Scientist: Which surface does this nanobody cover on its target, Ubiquitin-like small modifier protein 1? Here are the sequences.

Target: MGFRNHLHVCQHCGVVHATSSSTGPRVCAVCKGFDFSEYSPEKYATWKLFGEFKRAVGKKEVRVRLADGATVGDALDGLLDRYSALAQLVGDPVERRSDVHLLLNHVDVGFADGLDSKLKADDELALFTPVA

Starting nanobody: QVQLQESGGGLVQAGGSLRLSCAASGTISNIWLMGWYRQAPGKEREFVAAISRGGSTNYADSVKGRFTISRDNAKNTVYLQMNSLKPEDTAVYYCAVYQFPRGGPGSQSYWGQGTQVTVSS

Predicted structure:
């Protein structure tokens, strides 16, 4: 195979090896050590979904991939693009009687930069409505 | 406070087209959803179409294939292209927006005053 898309960091010397499979090198090319960890270049945040949003998506957590400079708004857009049942639920104000609440790491985004709030790896987002 | 200004309504023959516009102004932090609703005399308001900040669309079954929603995020403006209009489409059309404002929890919704669309046979 000509593609090398798996990265492995030698735990002894820190040198990075690229391989064509998730199975790492047997021996480090530099220090001859045997201990490697795989490095993923992609970063994720996690949506925590509650109540009607959990029911609409069918699960309580959804991982979202983060591009550089990703915001809460970008993550929300991605979630709604992926789950049309969720988009229909939040876009129907006749059925929607209360405000949608959006938290970043347990803090309502309204007390930060709203949808422009920046995301980093392992951030938690929560989406829910109060039960009326 | 957010103010909404609808335009583009009017009288049109069945089979014709109209394009509605709605511009949001005022205290805007980040509008995540914009939509169109309509109300015919003596009936409850009904959902027509909505579009997310990222461009995902949702339509009522009665307008799918005939209506197209779009938005210009830089202008905070939503559009509704209405083709193949029928007398049943006659209603006051309302713009709505939803945002997450700074300084408080939760989303807020705002409604326009409405624009009349009349489709004659």
């Amino acid at each position: 195979m000509g593609f090398r898309n798996h990265l492995h960091v030698c735990q002894h010397c820190g040198v990075v090896h690229a391989t064509s499979s998730s199975t790492g090198p047997r021996v480090c090319a530099v220090c001859k050590g045997f201990d490697f960890s795989e490095y993923s270049p992609e970063k994720y945040a996690t949506w925590k979904l509650f109540g009607e949003f959990k029911r609409a998506v069918g699960k309580k957590e959804v991982r979202v991939r983060l591009a550089d400079g990703a915001t809460v708004g970008d993550a929300l857009d991605g979630l709604l693009d992926r789950y049309s049942a969720l988009a229909q639920l939040v876009g129907d104000p006749v059925e929607r009687r209360s405000d949608v609440h959006l938290l970043l790491n347990h803090v309502d985004v309204g007390f930060a930069d709203g949808l422009d709030s920046k995301l980093k790896a392992d951030d938690e987002l929560a989406l829910f409505t109060p039960v009326a | 406070q957010v103010q909404l200004q609808e335009s583009g309504g009017g009288l049109v023959q069945a089979g014709g087209s109209l394009r509605l516009s709605c511009a949001a102004s005022g205290t805007i932090s980040n509008i995540w959803l914009m939509g169109w609703y309509r109300q015919a005399p003596g009936k409850e308001r009904e959902f027509v179409a909505a579009i997310s900040r990222g461009g995902s669309t949702n339509y009522a079954d009665s307008v799918k294939g005939r209506f197209t929603i779009s938005r210009d995020n830089a202008k905070n403006t939503v559009y509704l292209q209405m083709n193949s209009l029928k007398p049943e489409d006659t209603a006051v059309y309302y713009c709505a927006v939803y945002q997450f404002p700074r300084g408080g929890p939760g989303s807020q919704s705002y409604w326009g005053q409405g624009t009349q669309v009349t489709v004659s046979s």

Colleague: It covers a hydrophobic patch around target L76, V100, L102 and L115, flanked by acidic residues and the loop carrying P93. Numbering is sequential along each chain, with no antibody scheme. All structures and outcomes here are computed predictions, not measurements.

Scientist: The first design swaps S to T at position 52, R to K at 53 and F to L at 100. What do the originals touch?

Colleague: S52 grazes target D77, L80 and D81, R53 forms salt bridges with D74 and D77, and the binder's F100 rests against target V100, L102, V109 and L115. Computed binding goes down. No reliable pose emerges, and the swaps cannot be judged separately.

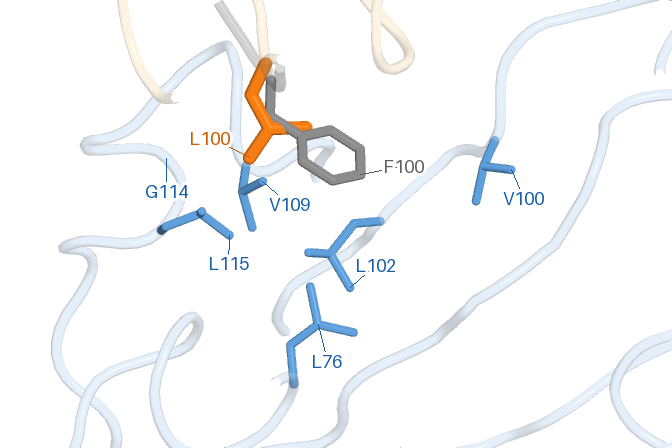
F to L at position 100 near target V100, L102, V109 and L115, with the old side chain gray, the new one orange and target residues blue. Each close-up shows one of several predicted models, with close polar atoms joined by dashes; some don't hold up in repeat predictions, and the text doesn't count them.

Scientist: What about F to L at position 100 alone?

Colleague: Without the ring on that hydrophobic patch, the design is expected to be a weaker binder. Its pose is uncertain, but leucine may be too small to fill the site.

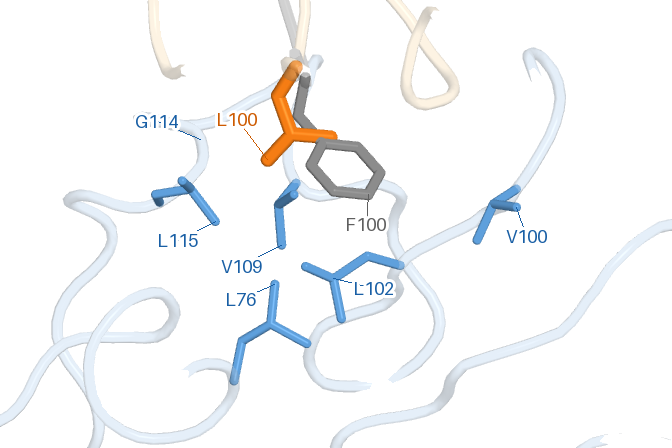
F to L at position 100 beside target L76, V100, L102 and L115.

Scientist: And N to S at position 30, Y to R at 98 and G to Y at 104?

Colleague: N30 touches target L115 and hydrogen-bonds to D116, while Y98 only brushes P93 and G104 skims D108, G110 and F111. Computed binding goes up sharply, making this the working design. S30 keeps the old contacts, Y104 stays peripheral, and R98 lies against target P93 and bonds to its backbone. The binder's L33 and Y37 also gain contacts on that loop. A better grip there may explain the rise, though no single swap can take the credit.

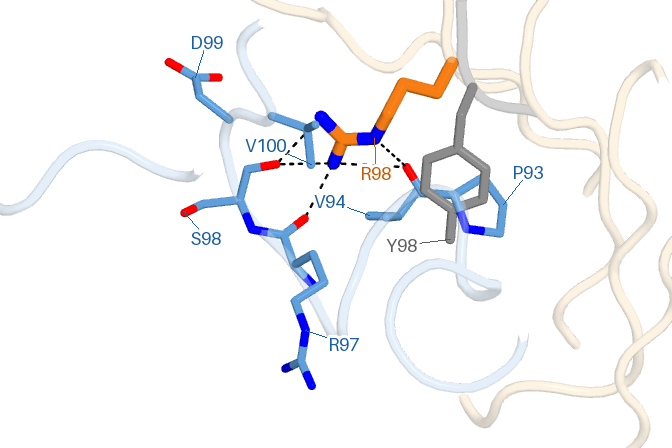
Y to R at position 98 near target P93, V94 and R97.

Scientist: What happens with G to L at position 54?

Colleague: The glycine's backbone hydrogen-bonds to target D77. This design is expected to be a much weaker binder. Leucine presses against D74 and D77 and the backbone bond disappears, suggesting that a greasy side chain fits poorly against this acidic helix.

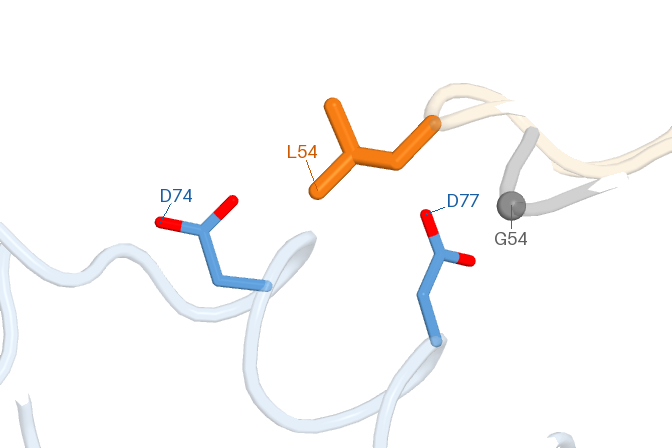
G to L at position 54 beside target D74 and D77.

Scientist: And S to P at position 109?

Colleague: The binder's S109 bonds to the backbone of target P93 and touches V94. Computed binding goes down a long way. Proline makes no lasting contact, and the binder's G103 loses its backbone bond to target G110. Proline cannot donate a hydrogen bond and may also distort CDR3.

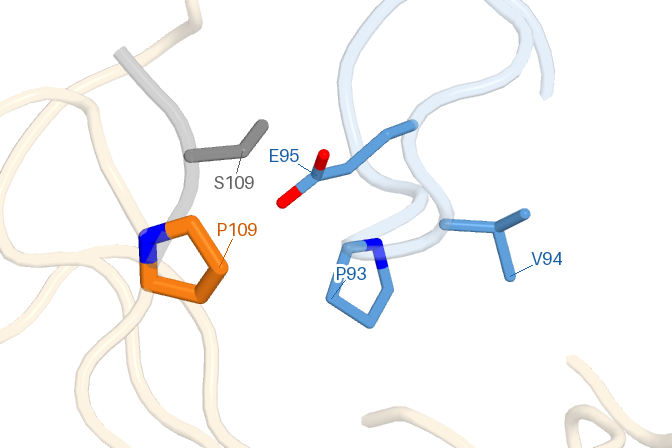
S to P at position 109 near target P93, V94 and E95.

Scientist: How about P to R at position 101?

Colleague: The proline only grazes target G110. Computed binding is essentially unchanged, and the working design stays. Arginine makes the same glancing contact, so this side chain probably contributes little.

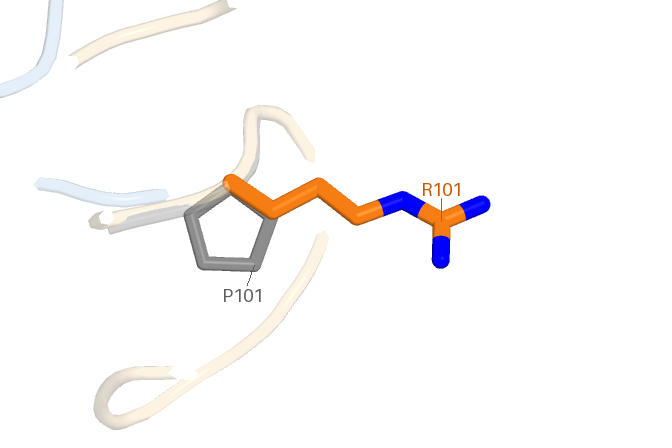
P to R at position 101, with no target residue close enough to draw.

Scientist: What does R to D at position 98 do?

Colleague: It removes the arginine that lies against target P93 and bonds to its backbone. A far weaker binder is expected, with no dependable pose. Aspartate's short side chain cannot donate that bond, and the acidic surroundings may repel it.

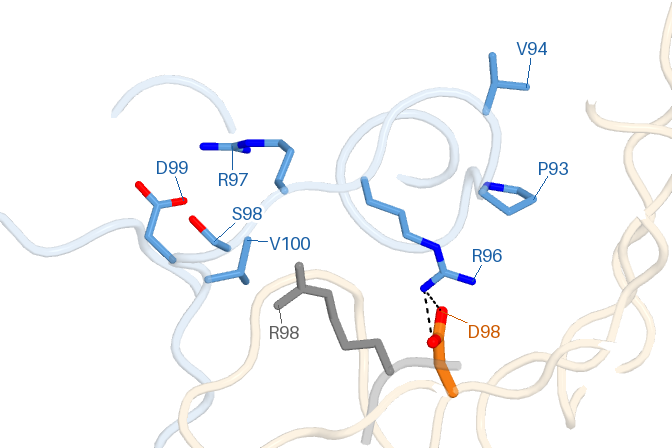
R to D at position 98 near target P93, V94, R97 and D99.

Scientist: And F to D at position 100?

Colleague: In the working design, the ring touches target L102, V109 and L115. Computed binding goes down steeply, and the pose is unresolved. Burying a charge there is probably costly, and together with the leucine result this suggests a need for hydrophobic bulk.

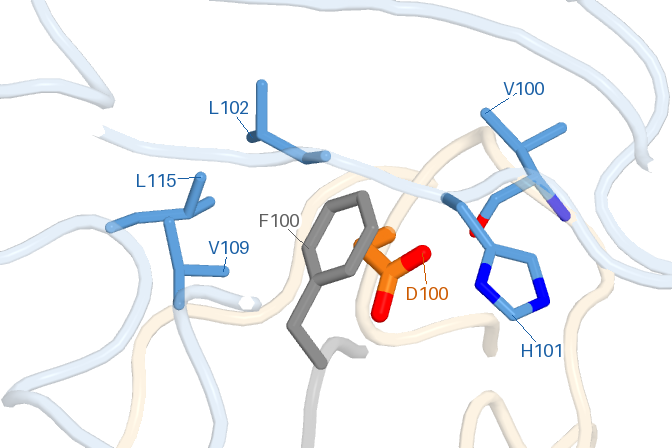
F to D at position 100, laid onto the earlier pose near target L102, V109 and L115.

Scientist: What about P to W at position 105, G to E at 106 and S to Q at 107?

Colleague: P105 rests on target D108 and F111, G106 bonds to D108 through its backbone, and S107 pairs with the backbone of V100. The design is expected to be a much weaker binder. W105 and Q107 make only faint contact, and E106 makes none that lasts. The larger residues together seem to spoil this loop's close fit.

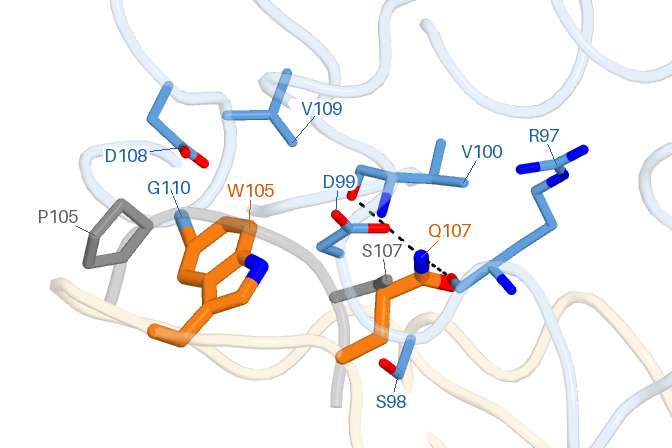
P to W at position 105 and S to Q at 107 near target D99, V100 and D108.

Scientist: And S to G at position 30, L to F at 33 and G to P at 54?

Colleague: S30 contacts target L115 and D116, L33 sits on P93, and G54 bonds to D77. Computed binding goes down heavily. The pose shifts, F33 meets target G91 instead, and the bonds to D116 and D77 vanish. Any of these changes could contribute.

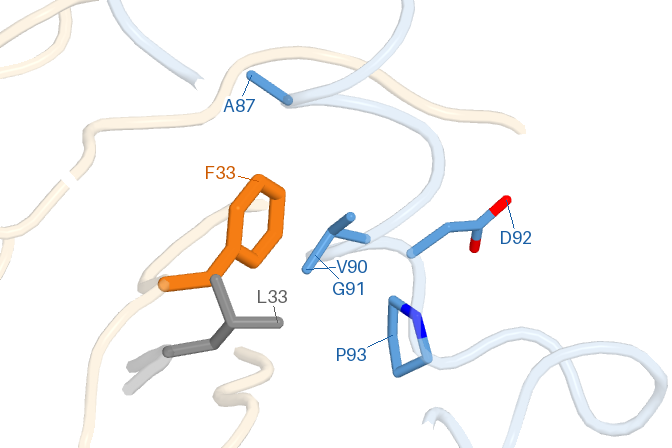
L to F at position 33 near target V90, G91 and P93.

Scientist: How about S to N at position 30, R to Y at 98 and S to T at 109?

Colleague: S30 bonds to target D116, while the binder's R98 and S109 both bond to the P93 backbone. The expectation is a far weaker binder, with no trustworthy pose. Two swaps restore starting residues, which fits a role for S30 or R98, but the threonine could also be responsible.

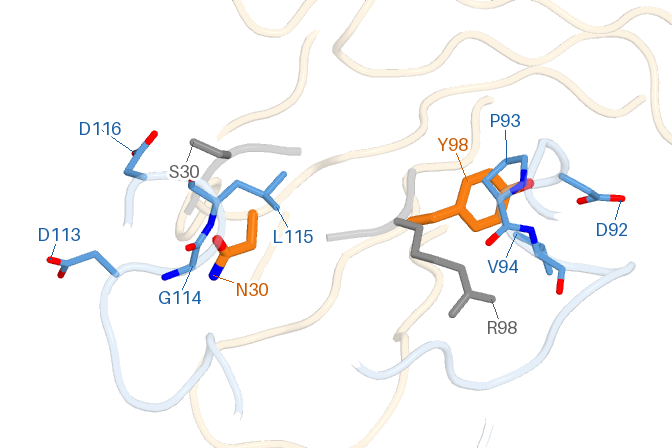
R to Y at position 98 and S to N at 30, laid onto the earlier pose near target P93 and D116.

Scientist: What does L to M at position 33 do?

Colleague: It replaces the leucine resting on target P93. Computed binding goes down. Methionine only skims V90 and G91, and the binder's R98 loses its bond to P93. Leucine's branched shape may fit the proline better.

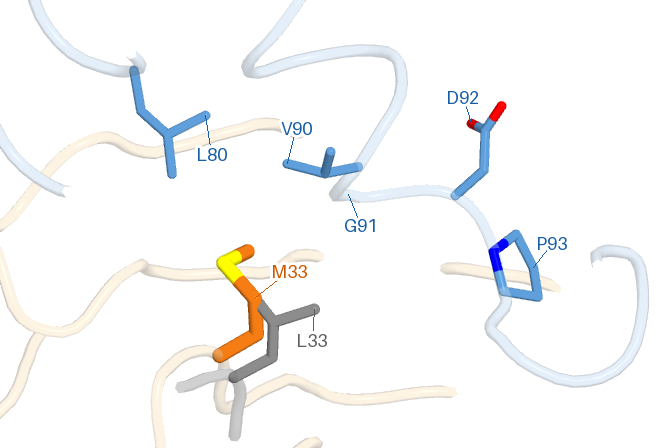
L to M at position 33 near target V90, G91 and P93.

Scientist: And L to K at position 33?

Colleague: Replacing that same leucine on target P93 gives what is expected to be a weaker binder. Lysine bonds to the backbone of target G91, but this apparently does not make up for the lost hydrophobic contact.

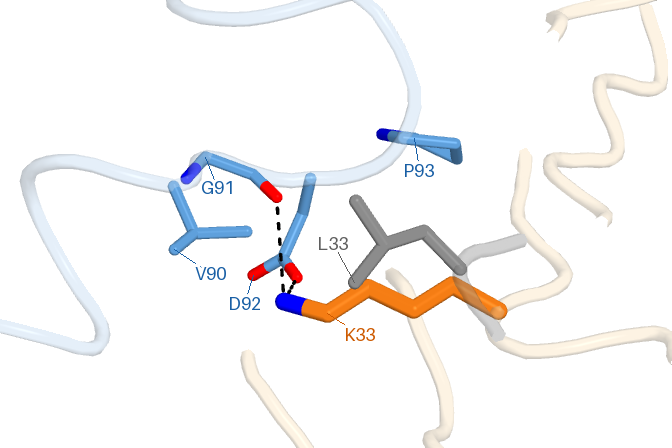
L to K at position 33 beside target G91, D92 and P93.

Scientist: What about I to T at position 28?

Colleague: The isoleucine has no consistent contact with the target. The design is expected to be a stronger binder and becomes the working design. Threonine just brushes target D116, and the binder's F100 regains contact with target V100. These small changes do not clearly explain the gain.

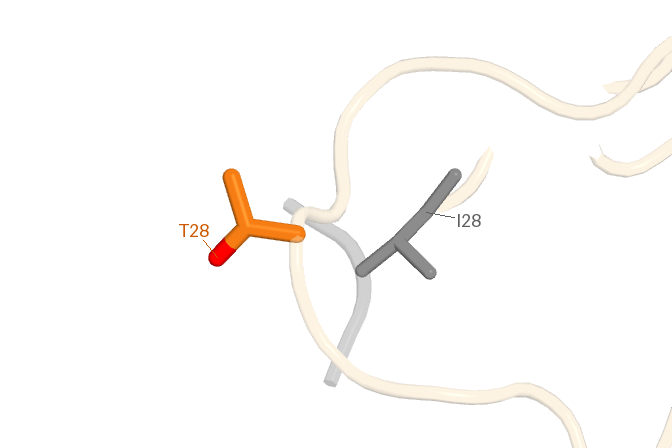
I to T at position 28, with the old binder laid onto the new pose and no target residue close enough to draw.

Scientist: And S to R at position 107?

Colleague: Serine bonds to the backbone of target V100 through both its own backbone and its side chain. Computed binding goes down. Arginine keeps the backbone pairing and reaches target R97, but the side-chain bond to V100 goes, and the binder's L33 and Y37 no longer rest on P93. The longer residue may unsettle the fit.

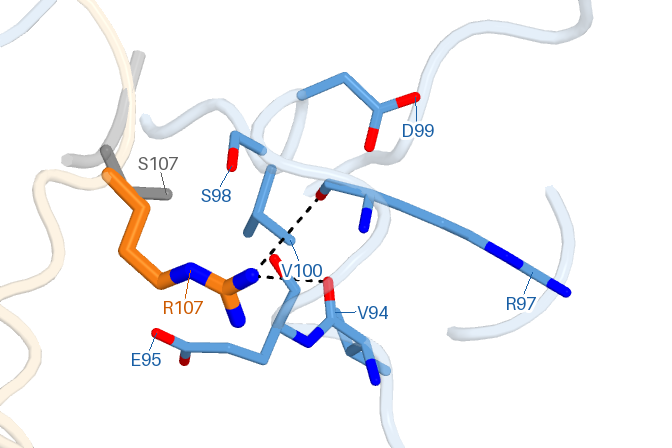
S to R at position 107 near target R97, D99 and V100.

Scientist: How about L to V at position 33, R to I at 53 and F to M at 100?

Colleague: L33 covers target P93, R53 pairs with D74 and D77, and F100 fills the hydrophobic patch. This is expected to be a much weaker binder, and no convincing pose appears. Losing a charge and shrinking hydrophobic side chains could each matter.

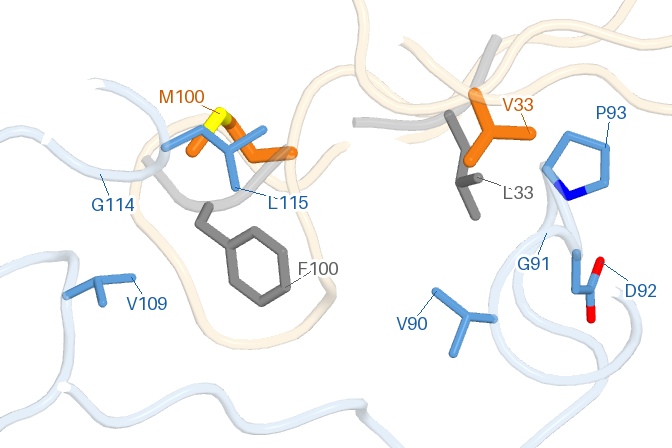
F to M at position 100 and L to V at 33 near target P93, V109 and L115.

Scientist: And I to A at position 31, S to E at 52 and S to L at 56?

Colleague: All touch the target lightly: I31 at L115, S52 at L80, and S56 at L80, D81 and A87. Computed binding goes down greatly, leaving the pose uncertain. Glutamate near the acidic helix is one possible cause, but the contacts do not settle it.

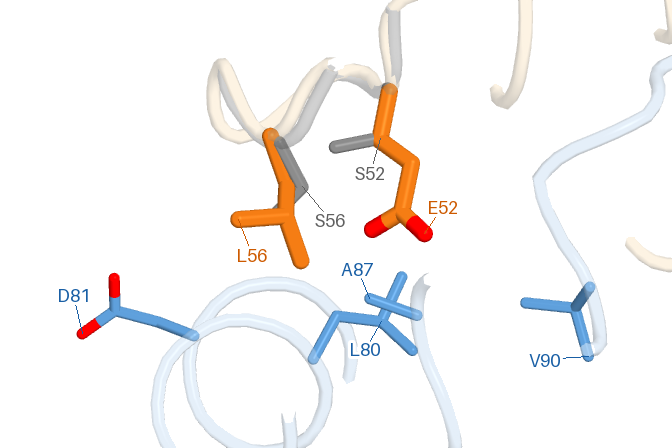
S to L at position 56 and S to E at 52, laid onto the earlier pose near target L80, D81 and A87.

Scientist: Which design is best overall?

Colleague: The one carrying I to T at position 28, N to S at 30, Y to R at 98 and G to Y at 104. It is expected to be a far stronger binder than the start, and its interface is predicted with confidence.

Final nanobody: QVQLQESGGGLVQAGGSLRLSCAASGTTSSIWLMGWYRQAPGKEREFVAAISRGGSTNYADSVKGRFTISRDNAKNTVYLQMNSLKPEDTAVYYCAVRQFPRGYPGSQSYWGQGTQVTVSS

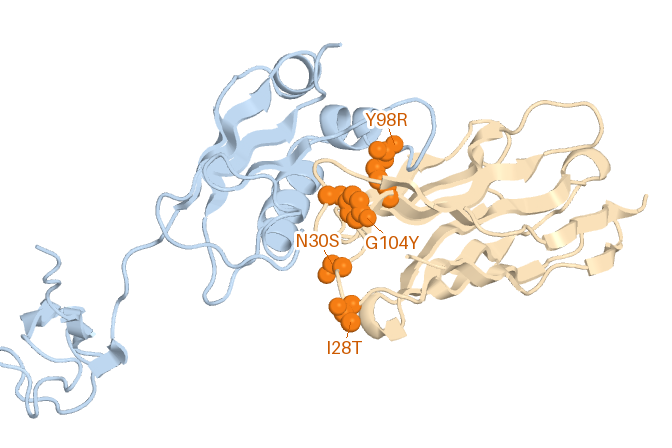
The whole final complex, with the target pale blue, the binder pale orange and side chains that differ from the start as orange spheres.

Scientist: So what does this target want from a binder?

Colleague: The predictions favor aromatic bulk on its hydrophobic patch, supplied by the binder's F100 and by W32, which is never varied. Around target P93, they favor leucine at binder position 33, with R98, S109 and Y37 as hydrogen-bond donors. The target's acidic residues pair with the binder's R53, R102 and S30, although none is tested alone. Small residues suit the close backbone contacts, particularly the binder's G54 and S107. The predictions argue against aspartate at binder positions 98 and 100, a smaller side chain at 100, proline at 109, flexible unbranched side chains at 33, and added bulk at 54 or 107.